# Reshaping a nanobody against a DUF1653 protein

Our starting design was a nanobody that sat against its target, a DUF1653 domain-containing protein from Faecalibaculum rodentium, using its framework and all three CDR loops. Every structure and binding effect we will discuss was computed, and none was measured.

The target: MKRELHVGRGYKHFCGKTYIPQKVVRNADNPEQLMVVYCYPNAGEWWVRSLDEFMSEVDHDKYPYVKQKYRFECAEDEEQE

The starting nanobody: QVQLVESGGGLVQAGDSLRLSCAASGRISSDYVIAWFRQAPGKEREFVAAIDLGDGKLYYADSVRGRFTISKDNAKNTVNLRMNSLKSEDTAIYYCAAINLKGGYEDERDYGAEYWGQGTQVTVSS

The two are predicted to dock like this:
Amino acid sequence: MKRELHVGRGYKHFCGKTYIPQKVVRNADNPEQLMVVYCYPNAGEWWVRSLDEFMSEVDHDKYPYVKQKYRFECAEDEEQE
Amino acid sequence: QVQLVESGGGLVQAGDSLRLSCAASGRISSDYVIAWFRQAPGKEREFVAAIDLGDGKLYYADSVRGRFTISKDNAKNTVNLRMNSLKSEDTAIYYCAAINLKGGYEDERDYGAEYWGQGTQVTVSS
């Protein structure tokens, strides 16, 4: 049940792209909130999202056509395959 | 480039039926999910129904299950939404989307949609 973030590993977002978390940082405006800085390699695409949201499940009420369980999936998260 | 065009919207009374159609001006491969979304004023766009063109699976929001039916008309190259037992809560702009989950960017506000139609208004008076 508990998932661990693996910095440097590929995570497939449910919209199809694979991103690589680079760092976990604090939100200076709310320091109790951890954030994940992640990128899409070779394209210079950089994102930030809270750690809780990065590790969360897909909202299948909002996206019922999505088959992926987690918003971002690493190969080590998909043991039941 | 693909353009999606919705048709069939209008003003109806509660309990009535409507049929929406989504026509594509170009080829849509079996890699796509074709979905209907709707957006009422002041609210977020929400999922209504979808058909996965690859495996034929159908998806419905709980609020429309049993009342709405999505289907593909291969002869006309359209995806249709038959809406029965309409309620005032169904009032919204209805959008057709072509969703490709193999290359979208991370912004989830696009629902993975590569193409969107312009929308058709459905108004249900009580």

Numbering runs sequentially along each chain, without an antibody scheme. The target's Tyr65, on an exposed loop, nestled among the binder's Val33, Phe37, Phe47, Tyr59 and Ile99. Nearby, the binder's Asp52 and Asp55 paired with the target's Lys67, while CDR3 reached across to the target's His13, Phe14 and Tyr19. A script chose the mutations, applying each set to the best design so far, the baseline.

## Trial 1: I99Q

We began with I99Q in CDR3, where Ile99 packed against the target's Tyr65. With I99Q, predicted binding came out much weaker than for the baseline. The binder could not be placed reliably. A polar amide probably made a poor partner for that aromatic ring.

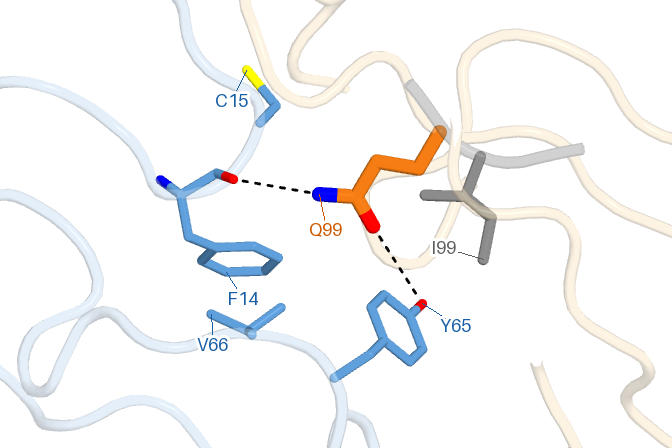
I99Q is shown near target residues Phe14, Cys15, Tyr65 and Val66, with the old side chain gray, the new one orange and the target blue. These views use one predicted model apiece and draw its polar contacts as dashes; the discussion ignores those that don't recur across predictions.

## Trial 2: A50L+Y59W

In CDR2, Ala50 grazed the target's Tyr65, and Tyr59 lay against Pro64 and Tyr65. Carrying A50L+Y59W, the modelled complex appeared far less stable than the baseline. No dependable pose emerged. Both replacements were larger, so crowding around Tyr65 seemed plausible, though neither was tested alone.

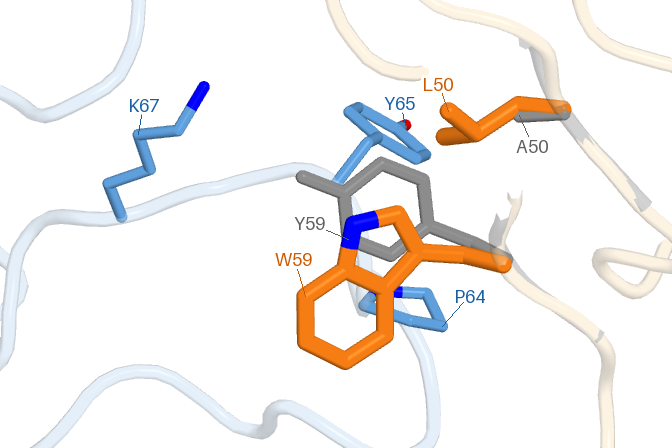
A50L+Y59W, laid onto the earlier design's pose, is shown with target residues Pro64, Tyr65 and Lys67.

## Trial 3: Y59I+Y111Q

Next came Tyr59 again, together with CDR3's Tyr111, which packed against the target's Lys62 and Tyr63 and made a backbone hydrogen bond with Tyr65. Computationally, the binder carrying Y59I+Y111Q bound very unfavorably compared with the baseline. Its position became uncertain. Losing aromatic surface beside the target loop may have mattered, but we could not say at which site.

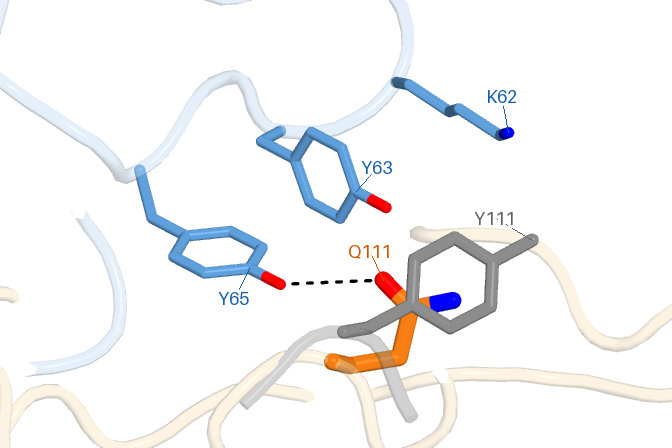
Y111Q is shown with target residues Lys62, Tyr63 and Tyr65.

## Trial 4: D52Q+E106D

Asp52 in CDR2 formed a salt bridge with the target's Lys67, and Glu106 in CDR3 rested on the target's His13 and Tyr19. With D52Q+E106D, computed binding came out much weaker than for the baseline. There was no trustworthy pose to inspect. One mutation removed a charge and the other shortened a side chain, and either could have been responsible.

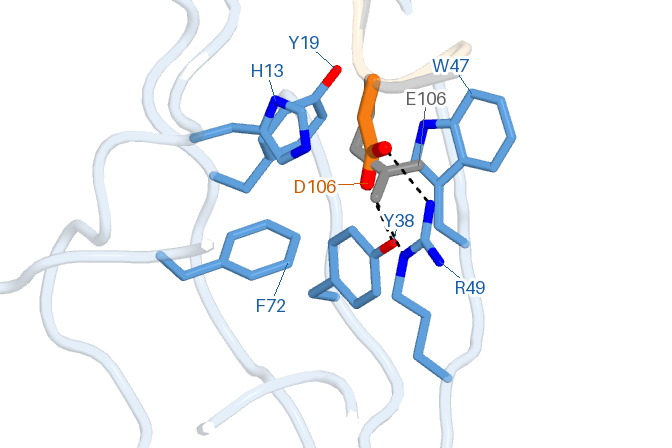
E106D is shown with target residues His13, Tyr19, Tyr38, Trp47, Arg49 and Phe72.

## Trial 5: L101M+E106Q

This CDR3 pair changed Leu101, which touched the target's Val66, and Glu106, beside His13 and Tyr19. Carrying L101M+E106Q, the predicted complex appeared less stable than the baseline. Met101 moved onto Tyr65. Gln106 added packing with the target's Tyr38 and Trp47 and hydrogen-bonded to Tyr38 and Arg49. These richer contacts did not explain the loss, although a neutral amide may suit an arginine-lined pocket less well than an acid.

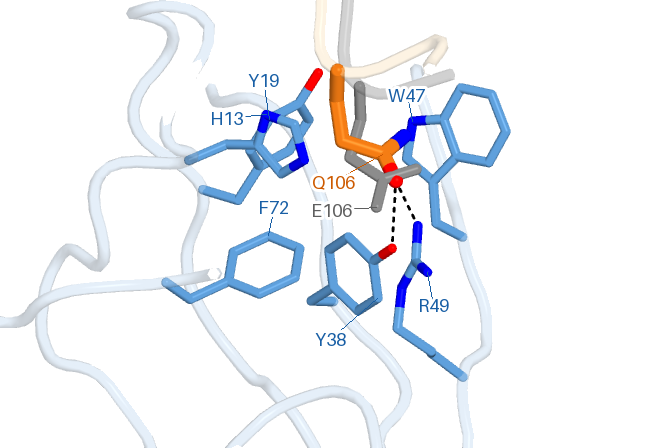
E106Q is shown with target residues His13, Tyr19, Tyr38, Trp47, Arg49 and Phe72.

## Trial 6: Y105E

Tyr105 in CDR3 only brushed the target's Cys15. Computationally, the binder carrying Y105E bound favorably compared with the baseline. Glu105 formed a salt bridge with the target's Lys17, which apparently outweighed sitting near the target's like-charged Glu45. Y105E entered the baseline.

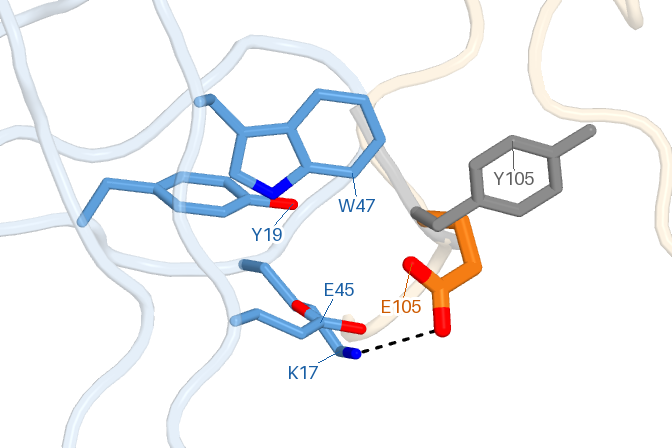
Y105E is shown with target residues Lys17, Tyr19, Glu45 and Trp47.

## Trial 7: E108Y+Y111F

Glu108 in CDR3 packed against the target's His13 and Phe14, hydrogen-bonded with His13 and Tyr63, and paired with Arg71. Tyr111 lay along the target's Lys62 and Tyr63. With E108Y+Y111F, predicted binding came out far weaker than for the baseline, and the binder found no convincing placement. Replacing the acid looked more disruptive than trimming a hydroxyl, but this pair could not settle that.

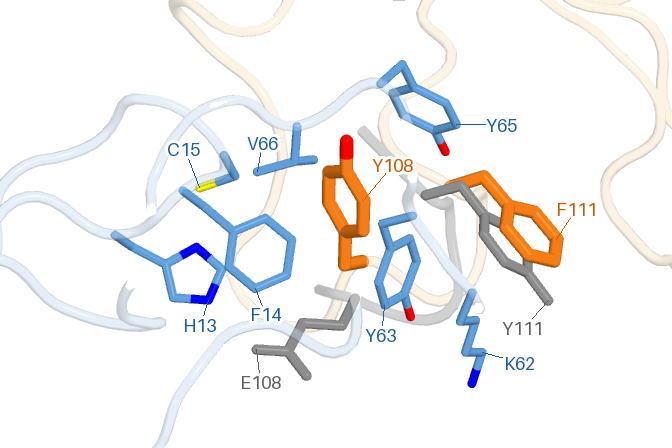
E108Y+Y111F is shown with target residues His13, Phe14, Cys15, Lys62, Tyr63, Tyr65 and Val66.

## Trial 8: D107S+D110G

Neither Asp107 nor Asp110 in CDR3 made lasting contact with the target. Carrying D107S+D110G, the modelled complex appeared far more stable than the baseline, and both mutations were kept. Ser107 merely skimmed the target's Cys15, and Gly110 still had no steady partner.

The interesting changes lay elsewhere. The binder's Lys102 and Gly103 now made backbone-to-backbone hydrogen bonds with the target's Cys15, and Gly103 with Lys17 too. Glu105 occupied the target pocket around His13 and Tyr19, while Glu106 faced Lys17. Shedding charge and adding flexibility may together have let the loop settle differently.

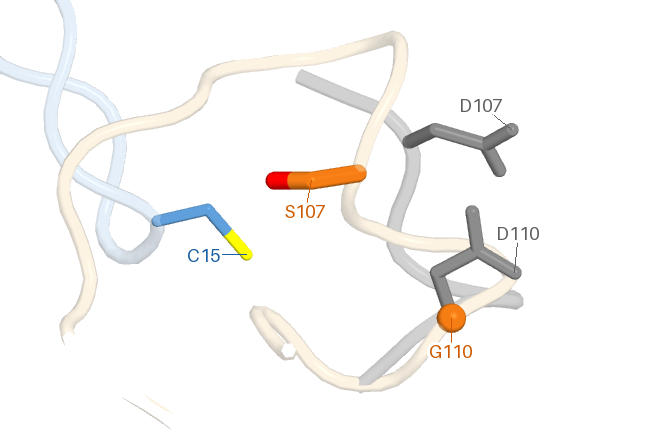
D107S+D110G is shown with the target's Cys15.

## Trial 9: D55N+E105D

Asp55 in CDR2 paired with the target's Lys67. Glu105 packed among the target's His13, Tyr19, Tyr38 and Trp47, with hydrogen bonds to Tyr19 and Tyr38 and a salt bridge to Arg49. Computationally, the binder carrying D55N+E105D bound unfavorably compared with the baseline. Asp105 kept those contacts, whereas Asn55 hardly reached Lys67, and the binder's Asp62 approached the target's like-charged Asp61. The lost salt bridge was a likely cause, though it was not isolated.

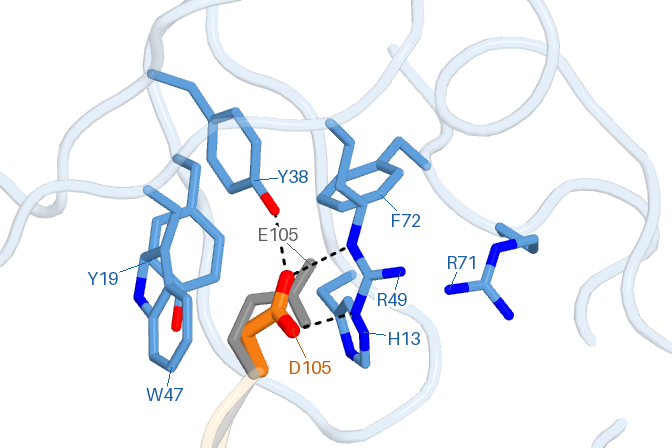
E105D is shown with target residues His13, Tyr19, Tyr38, Trp47, Arg49, Arg71 and Phe72.

## Trial 10: E108Y

We then saw E108Y alone. Glu108 still contacted the target's His13 and Phe14, and now paired with both Arg49 and Arg71. With E108Y, predicted binding came out much weaker than for the baseline. Tyr108 made only glancing contacts, losing the salt bridges and the His13 hydrogen bond. This positive patch seemed to need an acid.

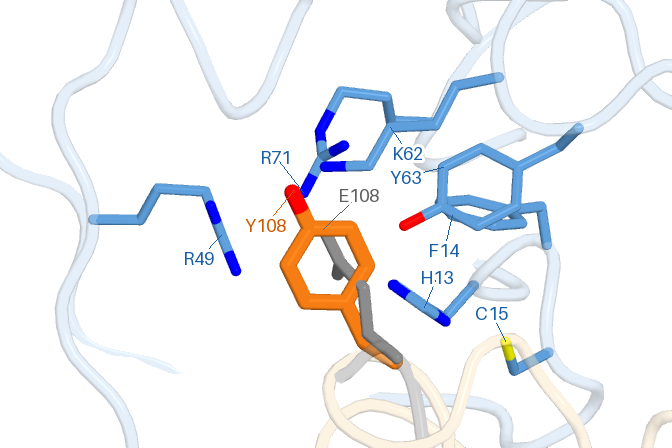
E108Y is shown with target residues His13, Phe14, Cys15, Arg49, Lys62, Tyr63 and Arg71.

## Trial 11: E106M

Glu106 paired with the target's Lys17, close to its Glu45. Carrying E106M, the computed complex appeared less stable than the baseline. Met106 packed against Trp47 instead. The binder's Gly103 lost its backbone bond to Lys17, while Gly104 gained one to Cys15. Hydrophobic packing apparently did not make up for the polar contacts given up here.

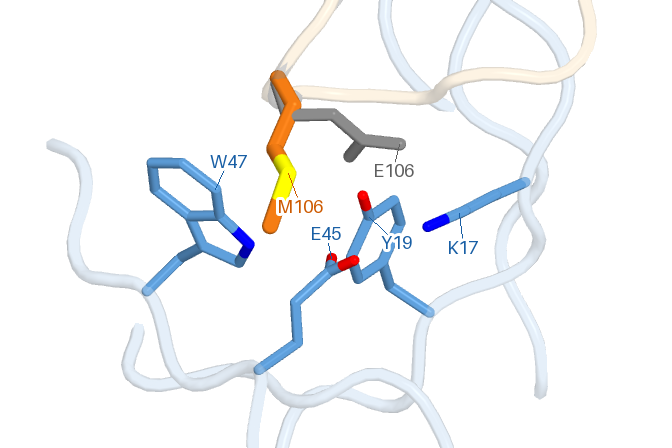
E106M is shown with target residues Lys17, Tyr19, Glu45 and Trp47.

## Trial 12: I99G

We returned to Ile99, against the target's Tyr65. Computationally, the binder carrying I99G bound unfavorably compared with the baseline. Gly99 lost touch with the target, although Gly103 gained a backbone bond to the target's Gly16. Together with the glutamine result, this suggested that position 99 needed hydrophobic bulk.

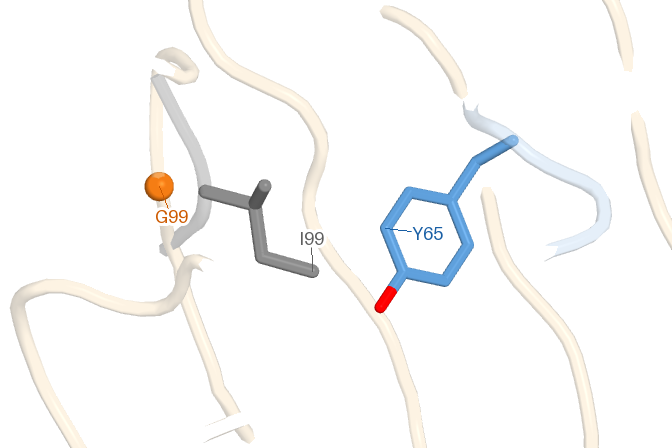
I99G is shown with the target's Tyr65.

## Trial 13: L101M

Leu101 by now rested on the target's Cys15. With L101M, predicted binding came out about equal to the baseline, which stayed unchanged. Met101 covered both Phe14 and Cys15, the binder's Ser107 pressed closer to Cys15, and Gly103 bonded to the target's Gly16. One flexible hydrophobic side chain seemed to stand in for another.

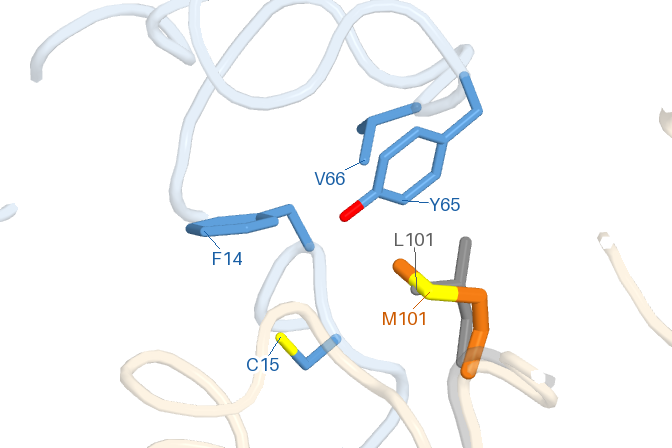
L101M is shown with target residues Phe14, Cys15, Tyr65 and Val66.

## Trial 14: G103A+E105Y

Gly103 made backbone bonds to the target's Cys15 and Lys17, and Glu105 filled the pocket beside Arg49. Carrying G103A+E105Y, the modelled complex appeared far less stable than the baseline. Ala103 lost contact, and Tyr105 lay outside the pocket, grazing Cys15 and Lys17. The binder's Lys102 and Glu106 also lost their partners, while Glu108 neared the target's acidic Glu53. The loop seemed to have slipped, through either mutation or both.

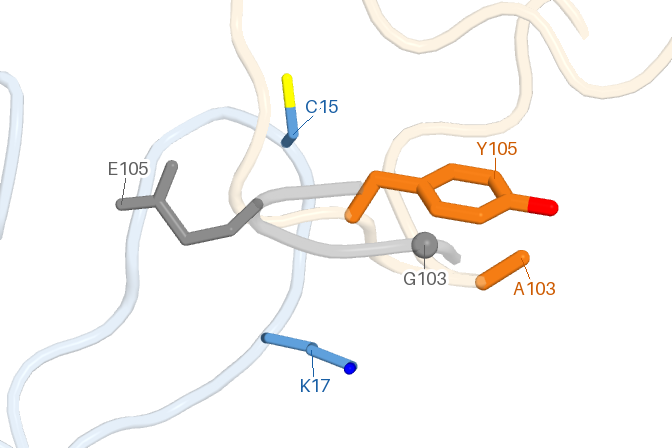
G103A+E105Y is shown near target residues Cys15 and Lys17, with the old binder laid onto the new pose.

## Trial 15: E105Y

E105Y alone restored the original tyrosine in place of the glutamate paired with the target's Arg49. Computationally, this binder bound very unfavorably compared with the baseline. Tyr105 scarcely reached the target's Cys15, and the binder's Leu101, Lys102 and Gly103 all let go of that residue. So this mutation sufficed for a large predicted loss, probably because Glu105 anchored the surrounding loop.

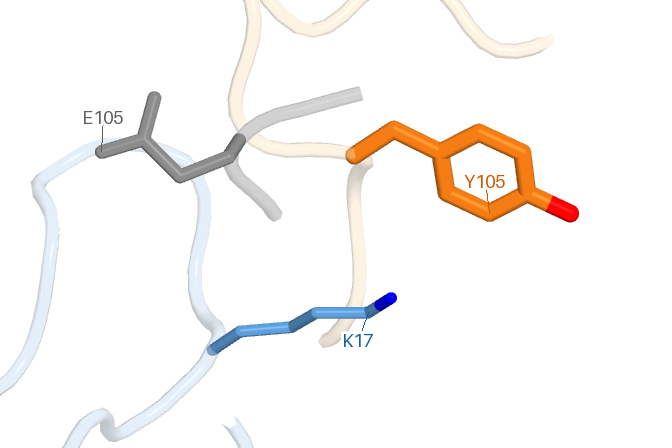
E105Y is shown near the target's Lys17, with the old binder laid onto the new pose.

## Trial 16: Y111G

Tyr111 still lay against the target's Lys62 and Tyr63, with its backbone bond to Tyr65. With Y111G, predicted binding came out about equal to the baseline, and the mutation was not kept. Gly111 retained only faint contacts, while Gly103 gained a backbone bond to the target's Gly16. The ring appeared dispensable here, perhaps because the rest of CDR3 was well secured.

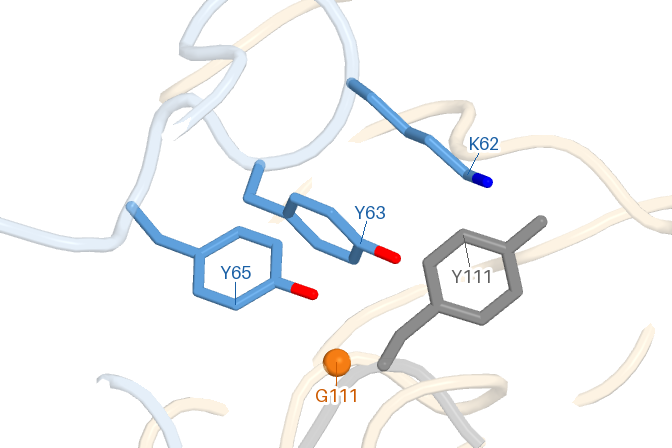
Y111G is shown with target residues Lys62, Tyr63 and Tyr65.

## Trial 17: Y59R+L101I

Tyr59 covered the target's Pro64 and Tyr65, and Leu101 its Cys15. Carrying Y59R+L101I, the predicted complex appeared much less stable than the baseline. Arg59 kept only Tyr65, and Ile101 made just light contact with Cys15 and Gly16. The binder's Val33 and Phe37 came away from Tyr65, and Asp52 from Lys67. That pattern suggested a disturbed cradle around Tyr65, though isoleucine's branching could also have contributed.

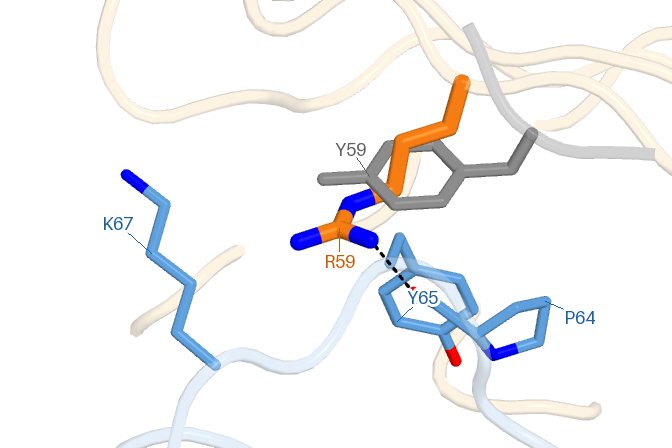
Y59R is shown with target residues Pro64, Tyr65 and Lys67.

## Trial 18: K102L

Lys102 in CDR3 held the target's Cys15 through a backbone-to-backbone hydrogen bond. Computationally, the binder carrying K102L bound comparably to the baseline, which was retained. Leu102 made the same bond, so the side chain probably mattered little.

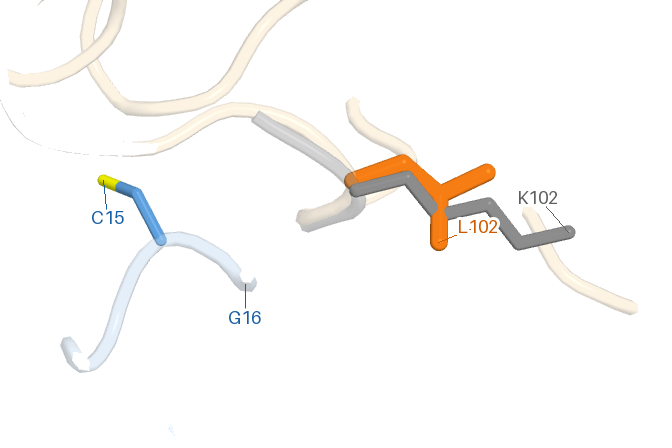
K102L is shown with target residues Cys15 and Gly16.

## Trial 19: G103N+S107G

Gly103 bonded to the backbone of the target's Cys15 and Lys17, and Ser107 skimmed Cys15. With G103N+S107G, predicted binding came out stronger than for the baseline, and both were adopted. Asn103 kept the Cys15 bond but not the one to Lys17, and the binder's Gly104 also bonded to Cys15. Glu106 traded its Lys17 salt bridge for packing on Trp47, while Gly107 remained peripheral. The loop may have found a more comfortable shape, but the contacts neither clearly explained the gain nor separated the mutations.

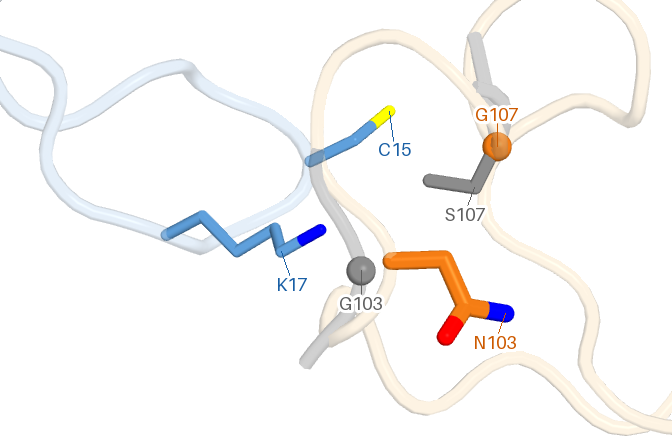
G103N+S107G is shown with target residues Cys15 and Lys17.

## What this target wants from a binder

That variant was the best overall. It carried G103N+Y105E+D107G+D110G relative to the start, with a confidently modelled interface and far stronger predicted binding.

The final nanobody: QVQLVESGGGLVQAGDSLRLSCAASGRISSDYVIAWFRQAPGKEREFVAAIDLGDGKLYYADSVRGRFTISKDNAKNTVNLRMNSLKSEDTAIYYCAAINLKNGEEGERGYGAEYWGQGTQVTVSS

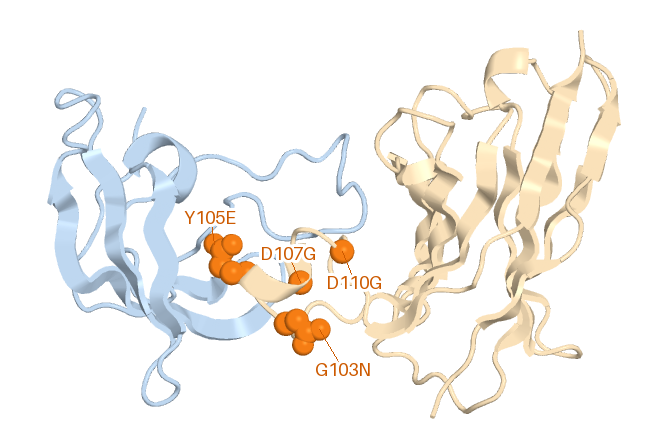
The whole final complex is shown with the target pale blue, the binder pale orange and side chains that differ from the start as orange spheres.

The predictions favored a hydrophobic cradle for the target's Tyr65, built from the binder's Val33, Phe37, Phe47, Tyr59 and Ile99, with acids at 52 and 55 facing the target's Lys67. Ile99 had the most direct support, since positions 52, 55 and 59 changed only in pairs and the others went untested.

In CDR3, they favored acids at 105 and 108 against the target's Arg49 and Arg71, and glutamate over methionine at 106. They also favored a backbone at 101 to 104 free to hydrogen-bond along the target's Cys15 and Gly16, helped by small, uncharged residues at 107 and 110. Position 101 accepted leucine or methionine, and the side chains at 102 and 111 appeared to matter little once the loop had settled.

The changes to avoid, by these predictions, were tyrosine at 105 or 108, a polar or absent side chain at 99 and, more tentatively, repacking around the target's Tyr65 or removing the charges beside its Lys67.